# A minibinder on a bacterial heme-binding protein

The binder covers a surface of a bacterial heme-binding protein formed by short helices, neighboring loops and part of a strand. Hydrophobic side chains lie there among polar and charged ones. Nothing here is measured: every structure and every effect on binding is a model's prediction.

Target sequence: MMISLDLAKQLTSIAIKQAEQQEFNICVSVVDLAGLLVHFQRMDDAPLGAIDVAVKKARTAALFQTNSAELGTMAKPGGAIYTLEATNGGLISFGGGVMIRNEQGKVIGAIGVAGATLEADEAIAQFAVQQ

Starting binder, 81 residues: SSDDDEEADAAADAAADALLQIFMKNIGKQDDVVKALYERLKADPGVSNVEVLERVIELAEERGLLPPGTYDNHFRPFFDQ

This is the structural model for those sequences.
């Protein structure tokens, strides 16, 4: 478990600020490599269903060492891993879950963004981890 | 039935190949020892993709690239179910 609480809070703050600028209301979660929750924030007007989705997006990315959008390219109906979503207590295999890497490029955790559009969720998550 | 078993085995093999490609792209190819194991096992026609995935992920655990228990806790349930 490599990600610190301070980094998790920083990434979450960046994501929230990005969502505010785009007038979206999101939930953001950060998990460690084991998929265990490190930090979570819910904007006041975020859809309540985004709570669970943000956590599962982050957990999916951490557990399978890939962005959830990448997993989704193979987990579509008829795809080779479509049934994977029903495992591990429920996974989310579409955009918005993004691996967090350290300066050496090693994965140290993941961030999950939910509550905007699928495209915006992914873009906000990507923006946050690139800063 | 044996037809259902063959279909399930083919589906498991395809799923393992998909997960292998993802893992190798993102983590495995950056470690020479994991990459070498992957290449050796994929070259062996007697080794299924499920077995390749298991052994590659478990080696990554041993090498500190993944938490201990990653395969058994998160991947194996998919293939055993």
């Amino acid at each position: 478990m490599m990600i610190s609480l301070d980094l998790a809070k920083q990434l979450t703050s960046i994501a929230i600020k990005q969502a505010e600028q785009q007038e979206f209301n999101i939930c953001v979660s950060v998990v460690d490599l084991a998929g265990l929750l490190v930090h979570f924030q819910r904007m006041d007007d975020a859809p309540l269903g985004a709570i669970d989705v943000a956590v599962k997006k982050a957990r999916t990315a951490a557990l399978f060492q890939t962005n959830s959008a990448e997993l989704g390219t193979m987990a579509k109906p008829g795809g080779a891993i479509y049934t994977l979503e029903a495992t591990n207590g429920g996974l989310i295999s579409f955009g918005g879950g993004v691996m967090i890497r350290n300066e050496q490029g090693k994965v140290i955790g993941a961030i999950g963004v939910a509550g905007a559009t699928l495209e915006a969720d992914e873009a906000i998550a990507q923006f946050a981890v690139q800063q | 039935s044996s037809d259902d078993d063959e279909e399930a085995d083919a589906a498991a093999d395809a799923a393992a190949d998909a997960l292998l490609q993802i893992f190798m792209k993102n983590i495995g190819k950056q470690d020479d020892v994991v990459k070498a194991l992957y290449e050796r096992l994929k070259a062996d026609p007697g080794v299924s993709n499920v077995e390749v995935l298991e052994r590659v992920i478990e080696l990554a655990e041993e090498r500190g690239l993944l938490p201990p228990g990653t395969y058994d806790n998160h991947f194996r349930p998919f293939f055993d179910q």

The binder's helix 1 runs past target Ile81, Met74, Glu70, Thr66 and Gln65. A binder loop rests on target Leu33 and Ala34, and helix 4 covers target Leu63, Phe64 and the stretch from Thr83 to Asn88. Each mutant is made from, and compared with, the template, meaning the best design so far. Edits always name binder residues.

## The contact faces of helices 1 and 4

Ala15Leu is predicted to be harmful. In helix 1, Ala15 only grazes target Ala80 and Ile81, and the leucine mutant cannot be placed reliably on the target. There may be too little room for the larger side chain.

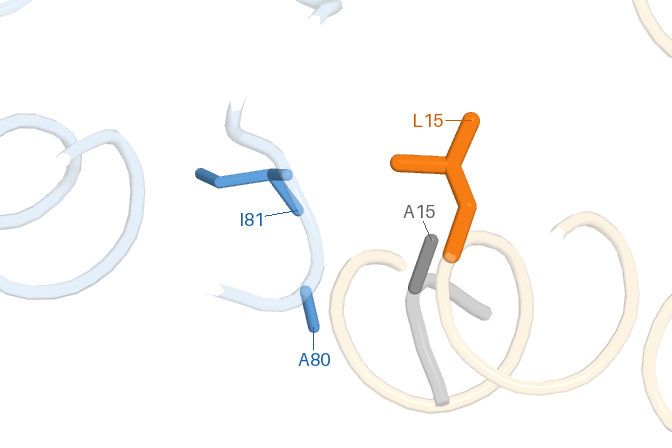
Ala15Leu beside target Ala80 and Ile81, with the old side chain gray, the new one orange and target residues blue. Only one of the repeated predictions is pictured each time, with dashes for its possible hydrogen bonds; a bond that most other predictions lack is treated as absent in the text.

With Phe78Arg, predicted affinity falls. The helix 4 phenylalanine lies against target Thr83, Leu84 and Thr87, whereas the mutant has no dependable bound structure. A charged group is probably a poor substitute for a ring on this uncharged patch.

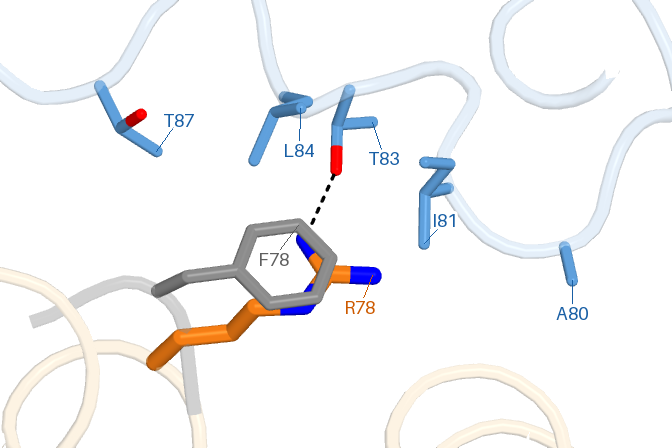
Phe78Arg among target Ile81, Thr83, Leu84 and Thr87.

Ile22Trp + Asn26Leu + Leu66Glu gives a predicted loss. In the template, Ile22 touches target Thr66 and Met74, Asn26 hydrogen-bonds to target Thr66 and the Gln65 backbone, and loop residue Leu66 leans on Gln65. The mutant's placement is uncertain, and the effects of added bulk, a removed amide and a new charge cannot be separated.

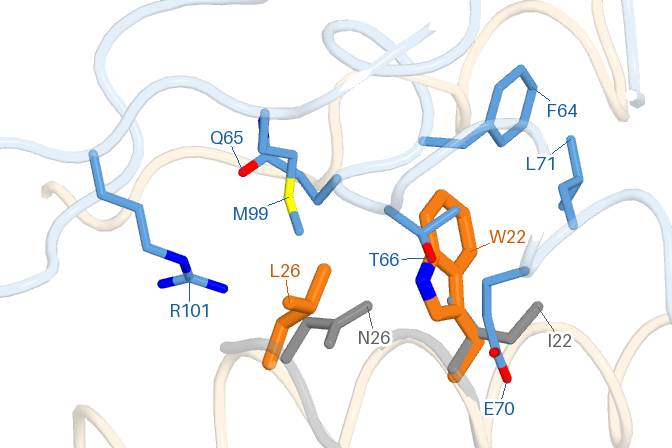
Ile22Trp and Asn26Leu, overlaid on the template's pose, near target Gln65, Thr66, Glu70 and Met99.

For His74Trp, predicted binding is reduced. His74 in helix 4 contacts target Leu63 and hydrogen-bonds to target Asn88 through both backbone and side chain. No convincing complex emerges with tryptophan, whose larger ring may not fit that arrangement.

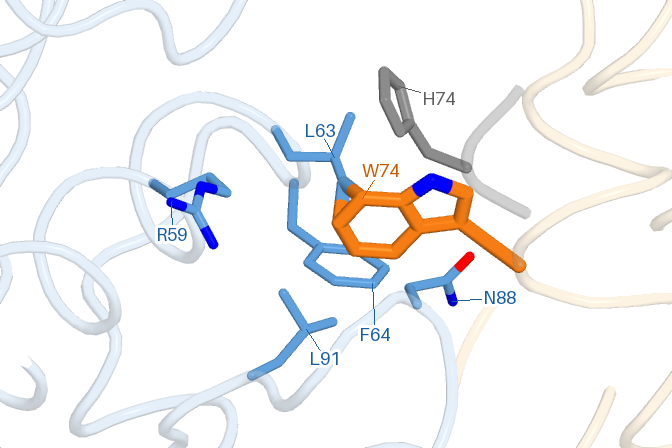
His74Trp with target Leu63, Phe64 and Asn88.

Ile22Leu is predicted to be helpful. Leucine keeps the contacts with target Thr66 and Met74 and also reaches Glu70. Moving the branch one carbon away from the backbone seems to fit this site better, and leucine generally suits helices. This mutant becomes the template.

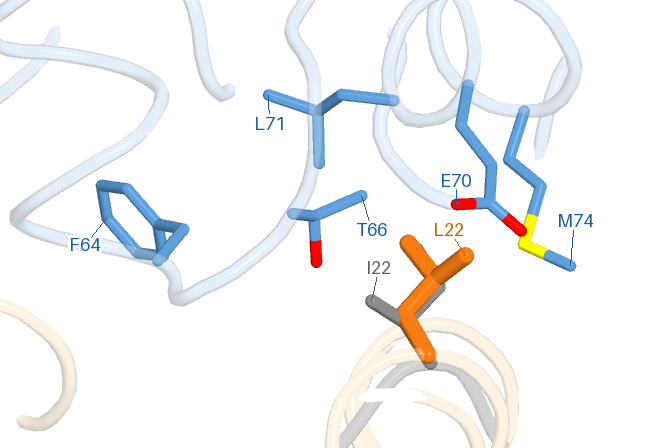
Ile22Leu with target Thr66, Glu70 and Met74.

Leu19Lys brings a large predicted loss. Leu19 in helix 1 sits against target Ile81, and with lysine the model finds no trustworthy binding mode. The likely cost is putting a charge into a hydrophobic contact.

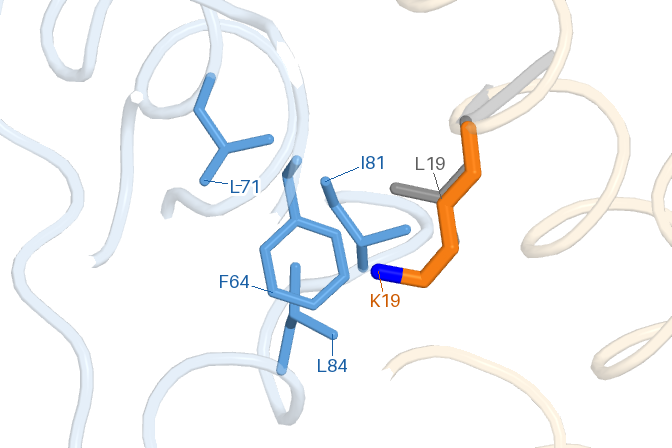
Leu19Lys, overlaid on the template's pose, near target Phe64, Leu71, Ile81 and Leu84.

## Around target Leu63 and Gln65

With Thr70His, predicted affinity rises. Thr70 in helix 4 hardly reaches target Leu63, while histidine rests against it and hydrogen-bonds to its backbone, a plausible source of the gain. Helix 1 adjusts too: Gln21 meets target Met74, Phe23 meets target Gln65, Ile27 leaves target Val107, and Asn26 trades its hydrogen bond to target Thr66 for one to Arg101. His70 is carried forward.

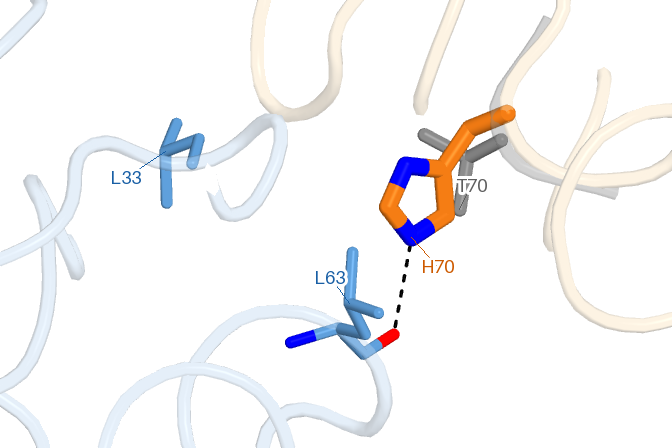
Thr70His beside target Leu33 and Leu63.

Asn26Ser yields a predicted gain. Asparagine hydrogen-bonds to target Arg101 and the Gln65 backbone and touches Met99. Serine keeps the Arg101 and Met99 contacts, but lies against Gln65 and bonds to its side chain. A short polar group may fit more easily here, and Ser26 joins the template.

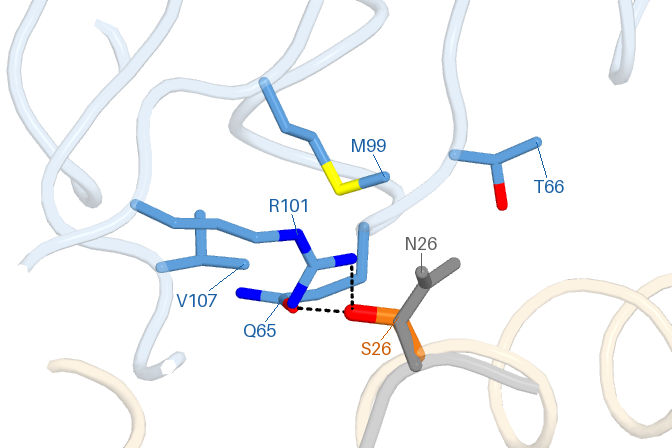
Asn26Ser with target Gln65, Met99 and Arg101.

## The rim of the interface and the binder loop

Ala18Leu reduces predicted binding. Ala18 in helix 1 skims target Met74, Ala80 and Ile81. Leucine makes fuller contact with Met74 and Ile81, and binder Ala15 settles onto target Ala80. These contacts do not explain the loss, a reminder that more contact need not mean a better design.

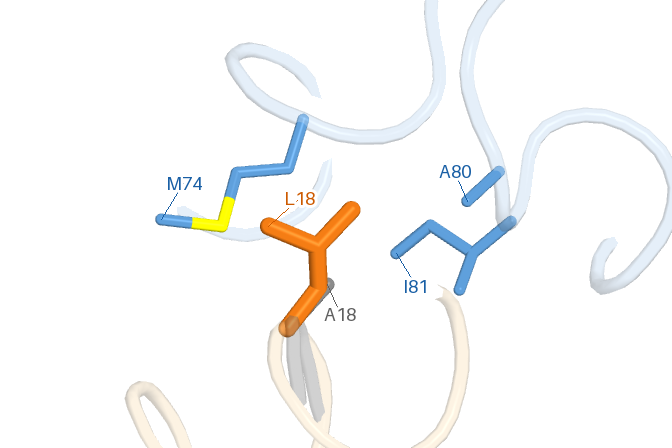
Ala18Leu with target Met74, Ala80 and Ile81.

With Leu65Ile, predicted affinity falls sharply. The loop leucine lightly brushes target Leu33, Gln65 and Lys106, and isoleucine brushes only Leu33. Binder Leu19 and Phe23 gain contact with target Phe64, but Leu22 loses target Leu71, and Ser26 loses target Met99 and Arg101. Branching next to the loop's backbone may shift how helix 1 sits.

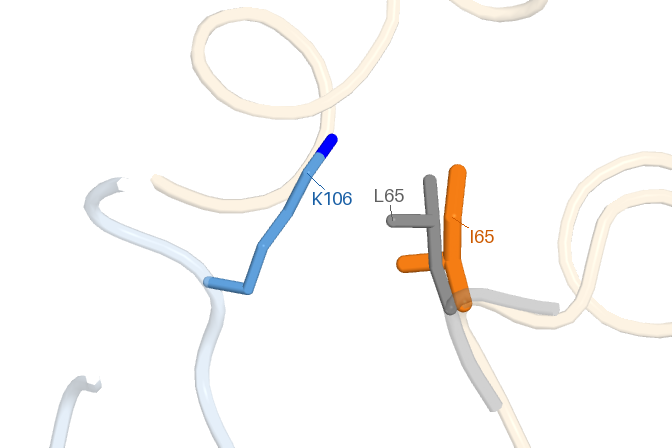
Leu65Ile near target Lys106.

Ala14Glu + Leu22Ile + Leu65Tyr is predicted to be very harmful. Binder position 14 stays marginal to target Ala80, Ile22 gives up target Glu70 and Leu71, and Tyr65 lies on target Lys106. Binder Leu19 and Phe23 again meet target Phe64, while Ser26 loses target Met99 and its hydrogen bonds to Gln65 and Arg101. The resemblance to Leu65Ile suggests a similar shift, but this mutant also undoes a favorable edit at position 22, so no single edit takes the blame.

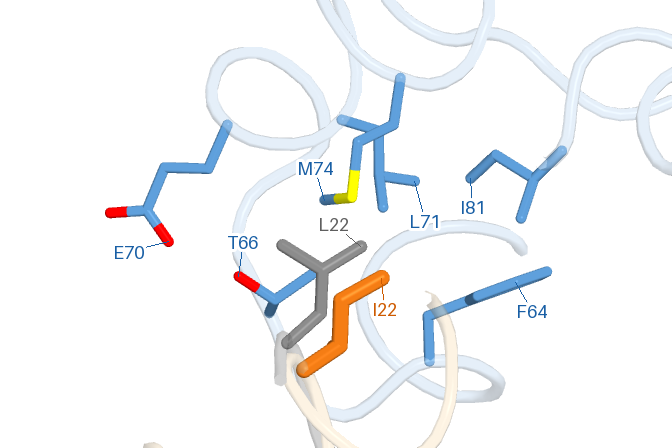
Leu22Ile with target Thr66, Glu70, Leu71 and Met74.

For Ala15Gly + Ile27Met + Asn73Arg, predicted binding is improved. The new residues themselves touch little: Gly15 remains at the fringe of target Ala80 and Ile81, Met27 has less contact with target Gln65 than isoleucine, and Arg73, like asparagine, scarcely meets target Asn88. Elsewhere, binder Gln81 gains a hydrogen bond to target Thr83 and replaces binder Phe78 against target Thr87, while Ser26 loses its bond to target Gln65. The gain cannot be assigned to one edit, and all three enter the template.

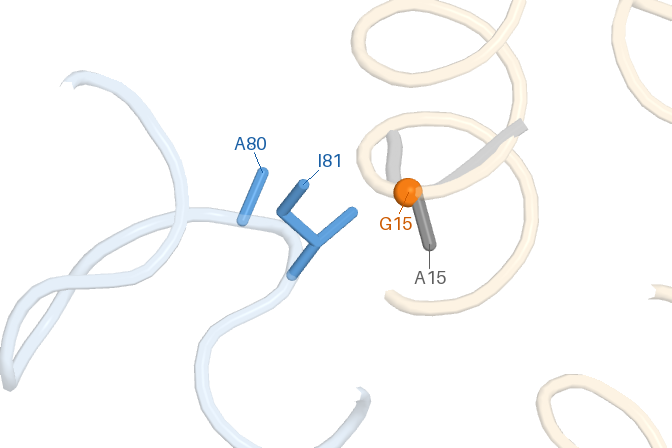
Ala15Gly beside target Ala80 and Ile81.

## Facing target Glu70, Arg101, Gln65 and Asn88

Lys25Glu + Ser26Asn + Phe75Leu causes a large predicted loss. Lys25 in helix 1 forms a salt bridge with target Glu70, whereas glutamate finds no steady partner. Asn26 keeps target Met99 and Arg101 and bonds to the Gln65 backbone, and Leu75 in helix 4 still touches target Phe64. Binder Phe78 and Gln81 both lose target Thr83. Repulsion between the glutamates is a reasonable suspect, although the return to asparagine and the missing ring may contribute.

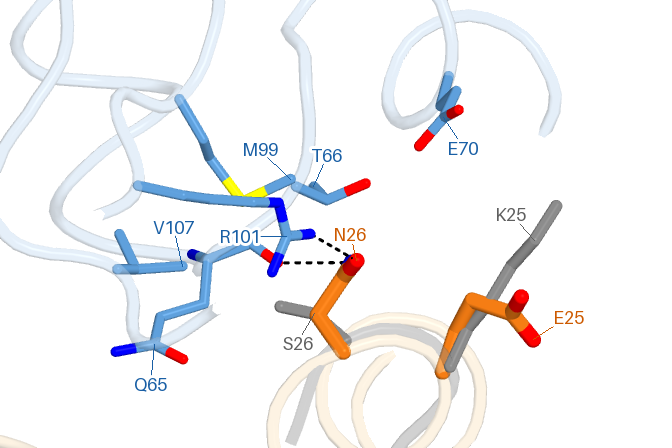
Lys25Glu and Ser26Asn with target Gln65, Glu70, Met99 and Arg101.

Ser26Val lowers predicted affinity. Valine still touches target Met99 but has no hydroxyl to hydrogen-bond with target Arg101. This suggests that position 26 needs polarity as well as a compact shape.

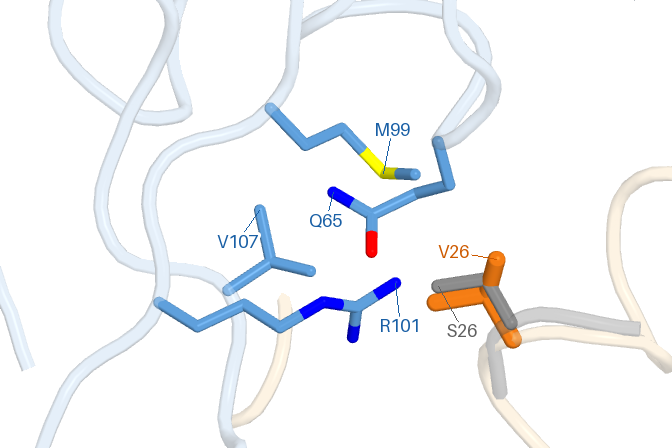
Ser26Val with target Gln65, Met99, Arg101 and Val107.

Phe23Ile leaves predicted binding essentially unchanged. The helix 1 ring rests on target Gln65, while isoleucine only skirts Phe64, Gln65 and Thr66. A new hydrogen bond from the backbone of binder Leu65 to target Gln65 may compensate. The template keeps Phe23.

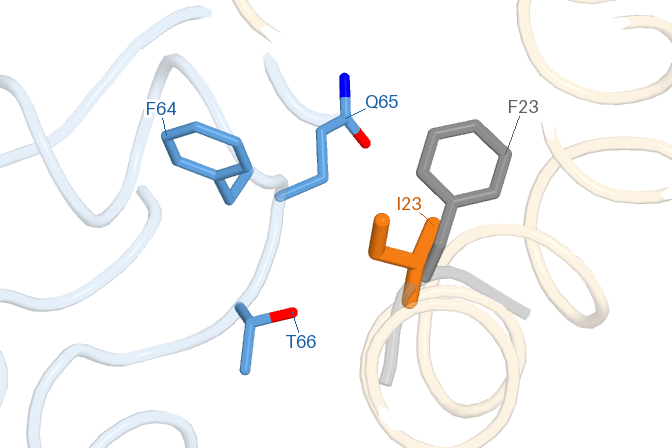
Phe23Ile beside target Phe64, Gln65 and Thr66.

Arg73Ser is predicted to be harmless, with no clear gain. Both side chains make only glancing contact with target Asn88, so this helix 4 position probably contributes little directly. Arg73 stays.

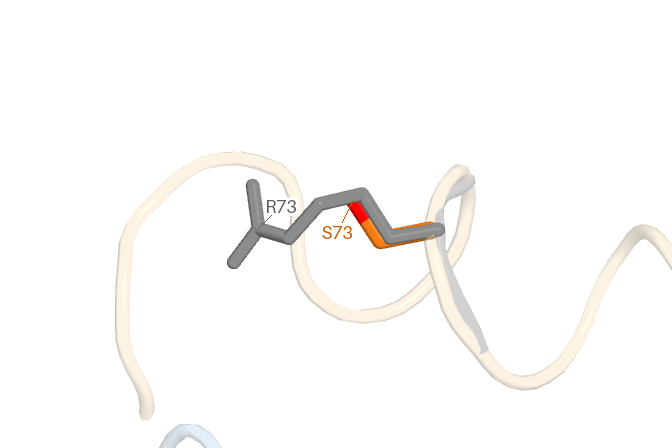
Arg73Ser, with no target residue near enough to be drawn.

## The interface as a whole

The best design is the template produced by Ala15Gly + Ile27Met + Asn73Arg, which also carries Ile22Leu, Thr70His and Asn26Ser. Its predicted binding is greatly improved over the start, and its interface is modelled with confidence.

Final sequence: SSDDDEEADAAADAGADALLQLFMKSMGKQDDVVKALYERLKADPGVSNVEVLERVIELAEERGLLPPGHYDRHFRPFFDQ

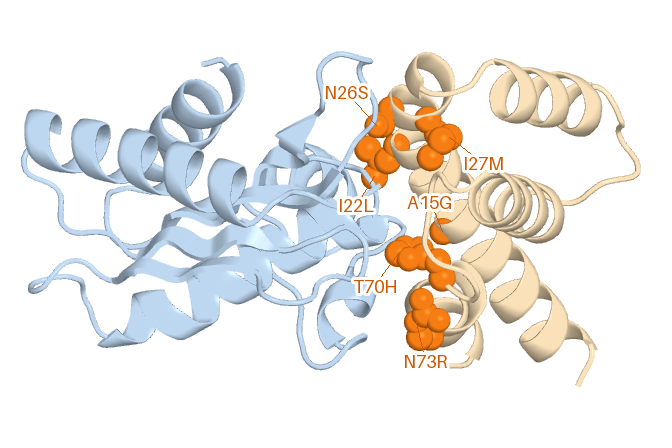
The final complex, with the target pale blue, the binder pale orange and side chains that differ from the start as orange spheres.

On helix 1, the predictions favor leucine at position 19 against target Ile81, and at position 22 among target Thr66, Glu70, Leu71 and Met74. They favor a small hydrogen-bonding residue at position 26, facing target Arg101. A positive charge at position 25, opposite target Glu70, looks worth keeping, though it is changed only alongside other edits. Binder Gln30 also engages target Gln65, Lys106 and Val107, but no mutant tests it.

On helix 4, they favor histidines at positions 70 and 74, hydrogen-bonded to the target's Leu63 backbone and Asn88 respectively, and phenylalanine at position 78 against target Ile81, Thr83 and Leu84. Binder Phe75 covers target Phe64. In the loop, leucine is preferred at position 65 despite its modest contact, while helical positions 23 and 73 tolerate the substitutions tried.

The predictions argue against positive charges at binder positions 19 and 78, leucine's bulk at 15 and 18, tryptophan at 74, isoleucine at 22 and 65, and a nonpolar side chain at 26.